Side-chain swaps in a minibinder against serine O-acetyltransferase

The target is bacterial serine O-acetyltransferase.

Target sequence: MGKNCMIGTQVTVGGKSGHFEVPVIGDNVYLATGAKILGPIKIGNNVIVGANAVVIKDVPDNCVVAGIPAKIIKKN

Starting binder sequence: SLLARPSRAQLRRAARSILRQARRKGFSKAERRRIRRAFRRNEGKTHMELLHAVDRLAASIGPSALPFDYSAFNAN

Predicted structure:
Amino acid sequence: MGKNCMIGTQVTVGGKSGHFEVPVIGDNVYLATGAKILGPIKIGNNVIVGANAVVIKDVPDNCVVAGIPAKIIKKN
Amino acid sequence: SLLARPSRAQLRRAARSILRQARRKGFSKAERRRIRRAFRRNEGKTHMELLHAVDRLAASIGPSALPFDYSAFNAN
Repeated sequence: MGKNCMIGTQVTVGGKSGHFEVPVIGDNVYLATGAKILGPIKIGNNVIVGANAVVIKDVPDNCVVAGIPAKIIKKN
Repeated sequence: SLLARPSRAQLRRAARSILRQARRKGFSKAERRRIRRAFRRNEGKTHMELLHAVDRLAASIGPSALPFDYSAFNAN
């Protein structure tokens, strides 16, 4: 997990059942309450992951993702 | 940047966004006042810290309080 990140409550970061490589999370990331970050994915810098989002694909820098599965809802 | 302190205009936009969403979700006047207070208490903090305070407050109100659209916090 990179620098200056913050996490809400009940956040899960990890691999899928049976196989696990750690997600790579960049700098200045907020993981909102209930978010699930799953699998060997990269989350870029300056990202907000919305509450209860399920992230299973890479997330580029400077965006907001939300939903199940998470999709980009805003790019800066 | 999430690490920047919001301008007064950015702070007002984020507050209006969250309060509009809270009203749609049926938050009581007391609950909406708690949200306003969180913005006031965190006025001198970064976008990240302010977002975290709001997210924690929403989580404490209950599961139906989430998710909020936090895209107003990720301004460049």

All structures and changes in binding described here are computed, not measured.

1. The first variant carries the swap L51->I in helix 3 of the binder. On this prediction, the swap would make binding much weaker. In the starting design, L51 rests against target Y30 and I48, whereas the variant has no reliable placement on the target. Isoleucine is as large and as hydrophobic as leucine but branches closer to the backbone, so shape probably matters at this spot. The starting design remains the running best.

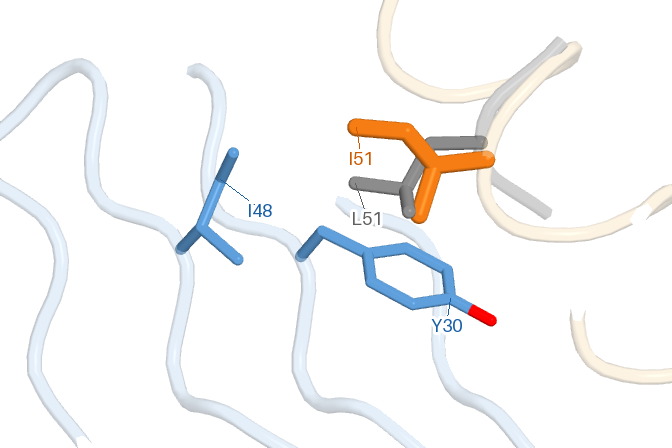
L51->I overlaid on the earlier pose beside target Y30 and I48, with the old side chain gray, the new one orange and target residues blue. Each close-up shows one of several predicted models, with close polar atoms joined by dashes; the description keeps to bonds found in a majority of the models.

2. The binder is modified through two loop swaps, L2->V and D69->S, and its predicted affinity falls sharply. Binder L2 lies against target N46 and I48 and hydrogen-bonds to N46 through its backbone, while binder D69 only grazes target I73. No dependable complex emerges for the variant. The shorter valine may fail to reach leucine's partners, but the two effects cannot be separated. Neither swap is kept.

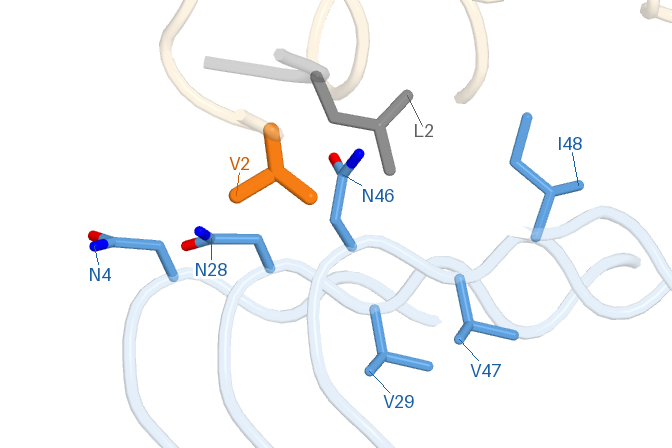
L2->V overlaid on the earlier pose, near target N28, N46 and I48.

3. The variant with D55->A and D69->A shows greatly reduced binding in the prediction. From helix 3, binder D55 hydrogen-bonds to target Y30 and T33, including the T33 backbone, and also touches target A32. Alanine has no side-chain group to make such bonds, and the variant's position on the target is uncertain. Their loss seems a likelier cause than losing the marginal contact of D69, although neither swap is tested alone. Both are dropped.

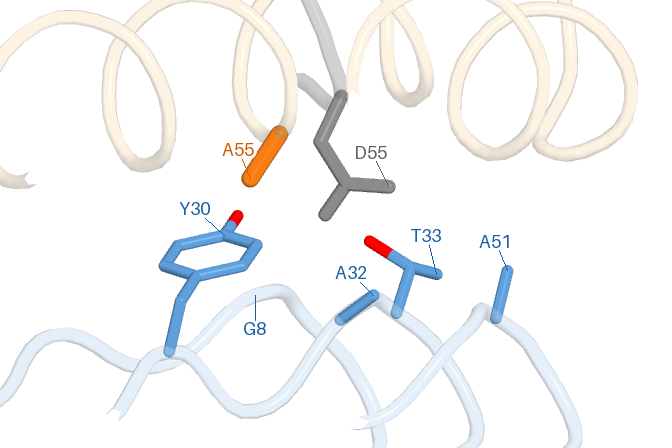
D55->A overlaid on the earlier pose, with target Y30, A32 and T33.

4. Bearing H52->R and L66->V, the binder is expected to bind far less strongly. H52, in binder helix 3, sits against target M6 and Y30 and hydrogen-bonds to the tyrosine. Binder loop residue L66 covers target T33 and A51. The swaps thus alter separate patches, and with no trustworthy bound structure, this variant alone cannot show which matters more. The running best is unchanged.

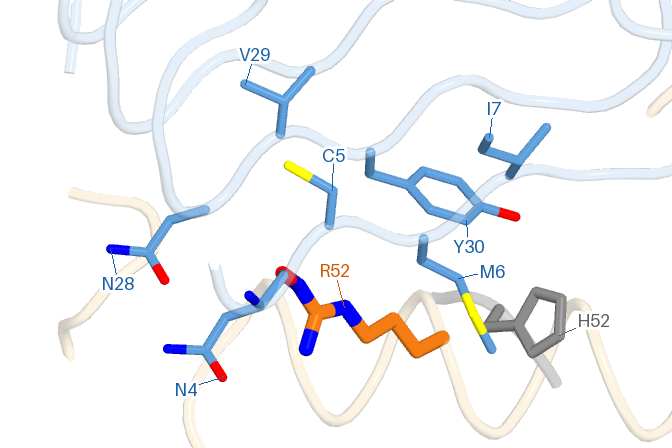
H52->R with nearby target residues, including M6, N28 and Y30.

5. H52->R is now made alone. By this prediction, it would weaken binding greatly. Again the binder finds no well-defined position, so this swap is enough to cause a loss without L66->V. Arginine can donate hydrogen bonds, but its long, flexible, charged chain probably cannot copy a compact ring that both fits against target M6 and bonds to target Y30. Histidine stays.

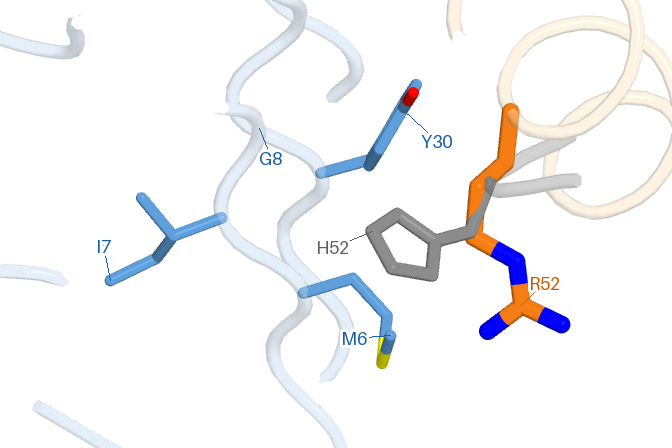
H52->R beside target M6, I7, G8 and Y30.

6. The swap A59->G alters helix 3, and the binder's computed affinity drops steeply. The methyl group of A59 touches target T33 in the running best, while the glycine variant cannot be placed with any certainty. Glycine removes that methyl and also tends to loosen helices, and either effect could account for the result. The swap is discarded.

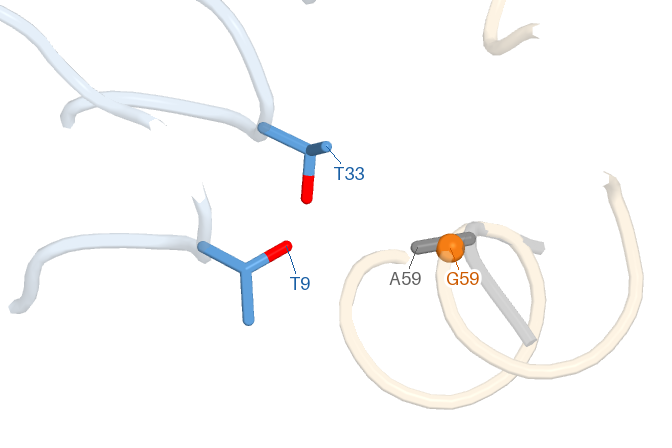
A59->G beside target T9 and T33.

7. The A59->L variant shows much poorer predicted binding. Leucine suits a helix and offers more hydrophobic surface, yet no convincing complex replaces the one in which alanine meets target T33. Taken with the glycine result, this suggests a close fit that benefits from a methyl group but has little room for more. The binder keeps A59.

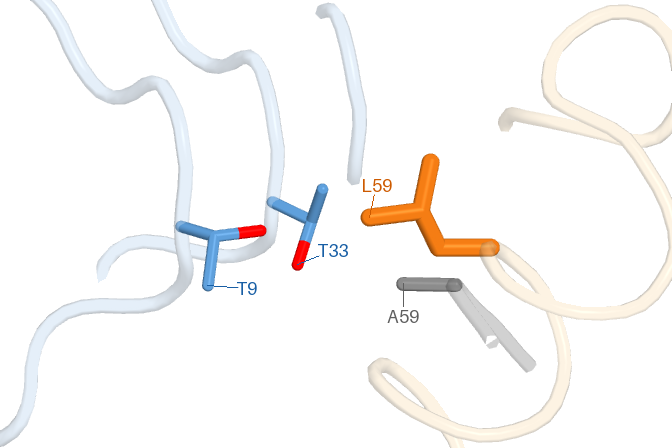
A59->L beside target T9 and T33.

8. With P67->V in its C-terminal loop, the binder is predicted to hold the target far less tightly. Binder P67 leans on target A51, but the variant's placement is too doubtful to assign contacts to valine. The two residues are similar in size and both nonpolar, so the important feature may be proline's ring, which restricts the backbone and could set the path of the loop. The starting design is still the running best.

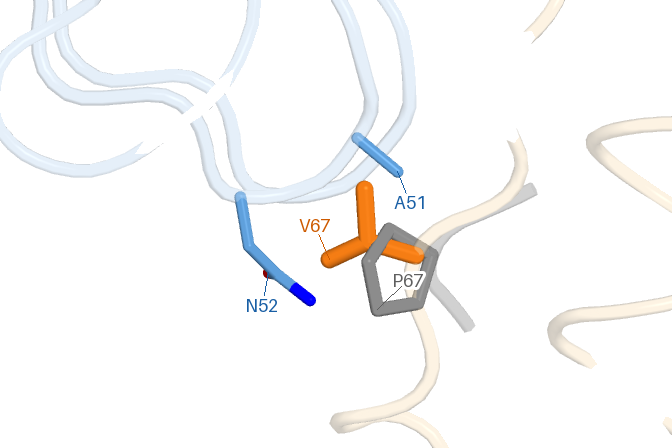
P67->V beside target A51 and N52.

9. This variant combines A58->L in helix 3 with L66->D in the following loop. On this prediction, the pair would make binding much stronger. Binder position 58 has no lasting contact with the target as either residue, and D66 gives up the contacts that L66 makes with target T33 and A51. The contacts therefore do not explain the gain. L58 might steady the binder's own fold, but neither swap can be credited separately. Both are carried into the new running best.

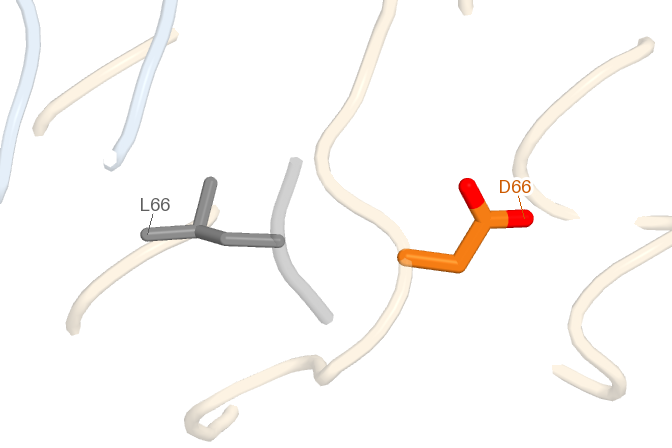
L66->D with the old binder overlaid on the new pose and no target residue close enough to draw.

10. Through L3->A the binder is changed near its N terminus, and its predicted affinity rises. Binder L3 lies against target N4 and N28, which the smaller alanine only brushes. Meanwhile binder L2 regains the backbone hydrogen bond to target N46 seen in the starting design. A bulky hydrophobic group may be a poor partner for these polar asparagines, and trimming it may let the neighbouring backbone settle. This variant becomes the running best.

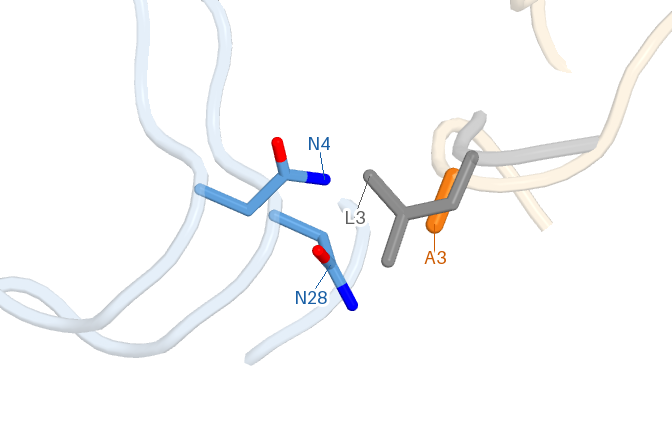
L3->A beside target N4 and N28.

11. The M48->I variant shows a large loss of modelled binding. In helix 3, binder M48 nestles among target M6, N28, V29 and Y30. Isoleucine keeps these neighbours and adds target N4 and C5, so touching more residues does not ensure a better interface. The contacts alone leave the loss unexplained, though flexible methionine may follow this surface better than a stiffer, branched side chain. M48 is retained.

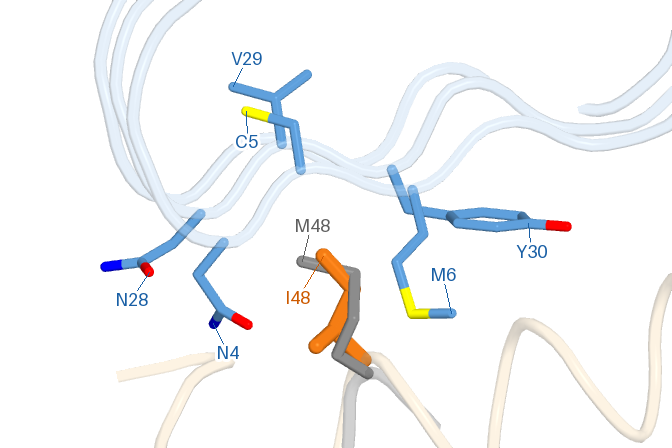
M48->I among target N4, C5, M6, N28, V29 and Y30.

12. Bearing A38->V and D66->L, the binder is predicted to bind more strongly. The restored L66 again covers target T33 and A51, whose methyl groups suit a nonpolar partner, and binder N74 gains a backbone hydrogen bond to target K74. Position 38, in binder helix 2, makes no persistent target contact before or after. The recovered packing is a plausible cause, but V38 could contribute through the fold. Both swaps join A3 and L58 in the running best.

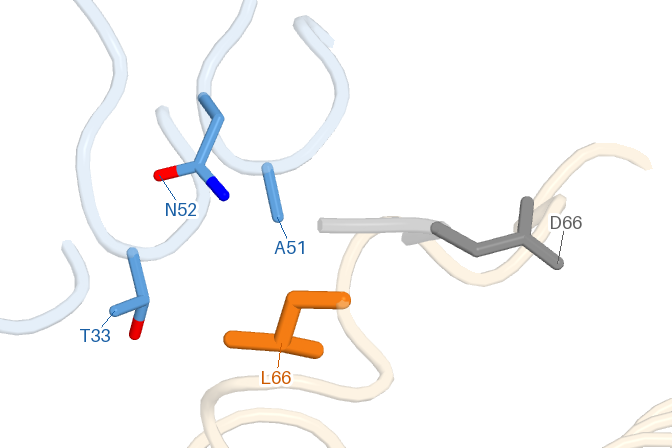
D66->L with the old binder overlaid on the new pose, near target T33, A51 and N52.

13. The next swaps are E49->D in helix 3 and Y70->K in the C-terminal loop. As predicted here, they would make binding far weaker. Binder E49 hardly reaches target M6, whereas binder Y70 rests on the nonpolar target residues A32 and I48. The variant yields no reliable bound arrangement. Trading an aromatic ring for a charge on this patch is the more obvious suspect, although aspartate may also destabilize the helix. Neither swap is kept.

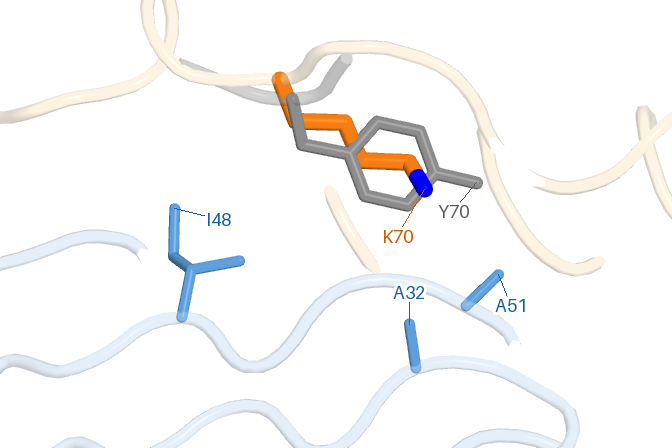
Y70->K overlaid on the earlier pose, with target A32, I48 and A51.

14. The binder is modified at both ends, through L2->M and N76->K, and its computed affinity holds about steady. Binder M2 preserves the backbone bond to target N46 and the contact with target I48, but loses leucine's packing against target N28 and N46. At the other end, K76 no longer stays against target N76. Binder N74 exchanges its backbone bond to target K74 for one to target N76 and adds a hydrogen bond to target N46. These gains and losses may roughly cancel, and the running best stands.

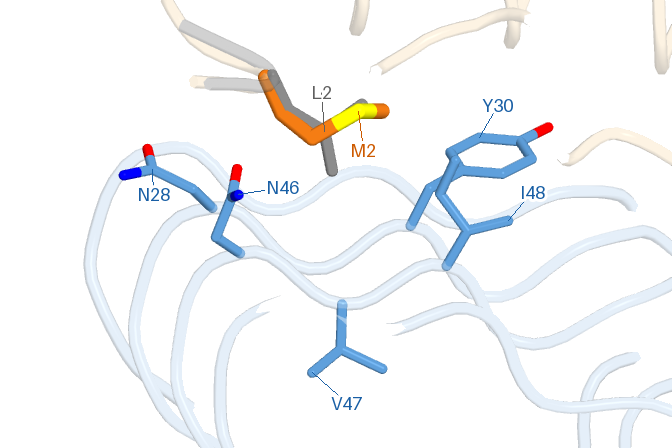
L2->M near target N28, N46 and I48.

15. The variant with F73->Y and N76->R shows reduced predicted binding. Either ring at binder position 73 only skims target I48, and arginine touches target N76 as the original asparagine does. Nearby, binder N74 loses its backbone hydrogen bond to target K74. A small shift of the tail may be responsible, though it cannot be traced to one swap. Both are set aside.

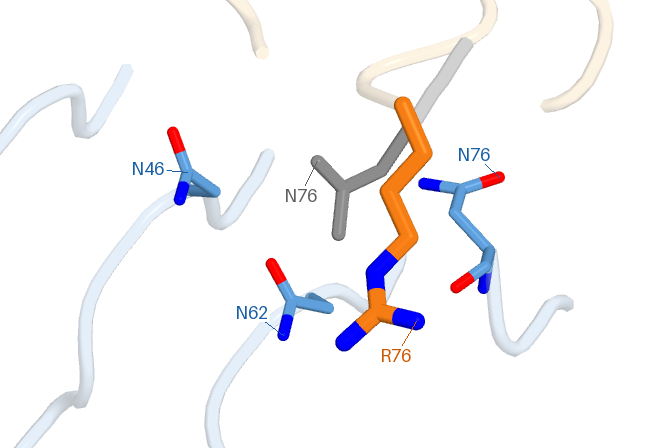
Binder N76->R beside target N46, N62 and N76.

16. Carrying A3->G and L66->F, the binder is expected to bind less strongly. Where binder A3 brushes target N4 and N28, glycine brushes only N28, and F66 meets the same target T33 and A51 as leucine. The main losses lie elsewhere: binder A59, Y70 and N74 part from target T33, I48 and V64, respectively. The larger ring may displace nearby parts of the binder, or glycine may loosen the N terminus. The running best keeps A3 and L66.

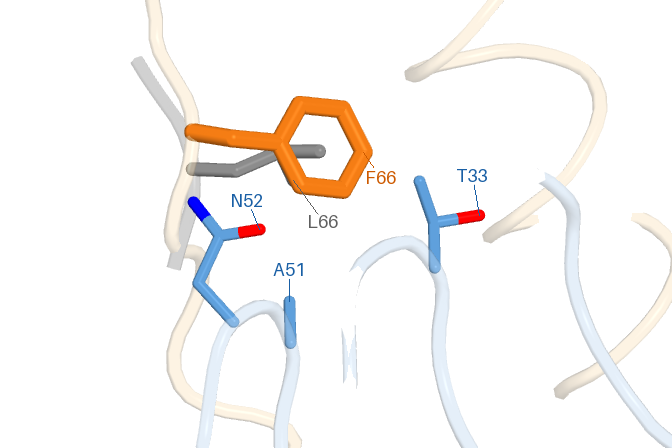
L66->F beside target T33, A51 and N52.

17. Here L66->F is paired with L51->R. On this prediction, binding would be much weaker. Binder L51 contacts target Y30 and I48, and binder L66 contacts target T33 and A51, but the variant cannot be positioned reliably. Since F66 still allows a defined complex in variant 16, suspicion falls mainly on arginine, which brings a charge to a hydrophobic site where even isoleucine fares badly. Neither swap is carried forward.

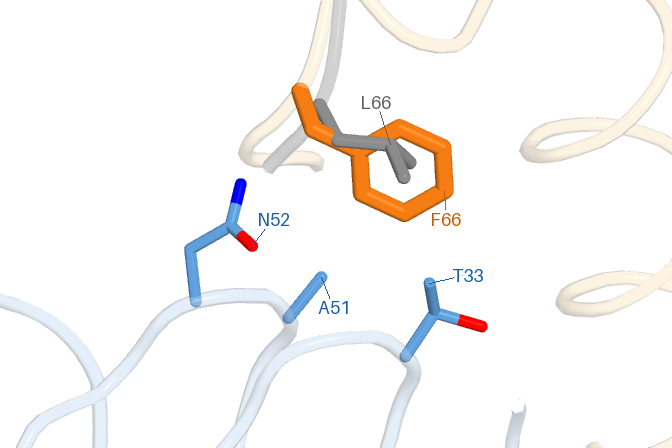
L66->F overlaid on the earlier pose, with target T33, A51 and N52.

18. The swaps S1->K and N74->W modify the binder's terminal loops, and its predicted affinity falls. Binder K1 grazes target N46, as serine does, and also target N62. Binder W74 spreads over target I48, N62, C63, V64 and K74 through N76, and bonds to the backbone of target N46. However, the hydrogen bonds from binder N74 to target K74 and N76 disappear. Binder S71 also loses its backbone bond to target K74, and binder Y70 leaves target I48. The broader packing apparently fails to repay these losses, although tryptophan is not tested alone. Both swaps are dropped.

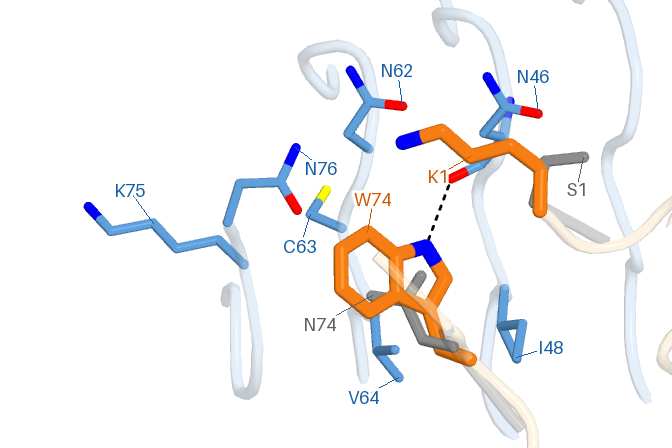
Binder N74->W and S1->K, with target residues including N46, I48, N62, V64 and N76.

The best design overall is variant 12, which differs from the start by L3->A, A38->V and A58->L and is predicted to bind far more strongly.

Final binder sequence: SLAARPSRAQLRRAARSILRQARRKGFSKAERRRIRRVFRRNEGKTHMELLHAVDRLLASIGPSALPFDYSAFNAN

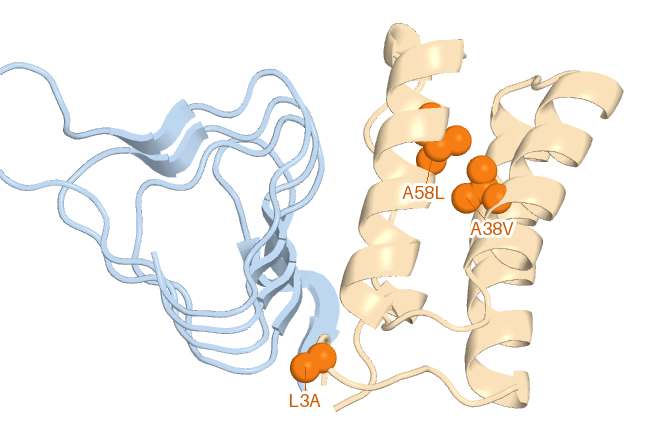
The whole final complex, with the target pale blue, the binder pale orange and the side chains that differ from the start as orange spheres.

The predictions favor a binder whose helix 3 fits closely around target Y30 and T33. On the binder, that means flexible methionine at 48, leucine at 51 against target Y30 and I48, a hydrogen-bonding histidine at 52 and a small alanine at 59. Aspartate at 55 probably belongs in this set, since it bonds to both target Y30 and T33. Isoleucine at binder 48 or 51, arginine at 52, and glycine or leucine at 59 each bring a large predicted loss on their own.

In the binder's loops, the predictions favor alanine over leucine at 3 and proline over valine at 67. With less certainty, because the swaps come in pairs, they favor leucine or methionine at 2 against target I48, leucine at 66 over target T33 and A51, and tyrosine at 70 on target A32 and I48. They also favor keeping binder S71 and N74 hydrogen-bonded to the target's K74 to N76 segment. Charges facing target I48 and bulky rings at binder 66 or 74 appear best avoided. Binder V38 and L58 each arrive in an improved variant without steadily touching the target, so positions outside the interface may also repay attention.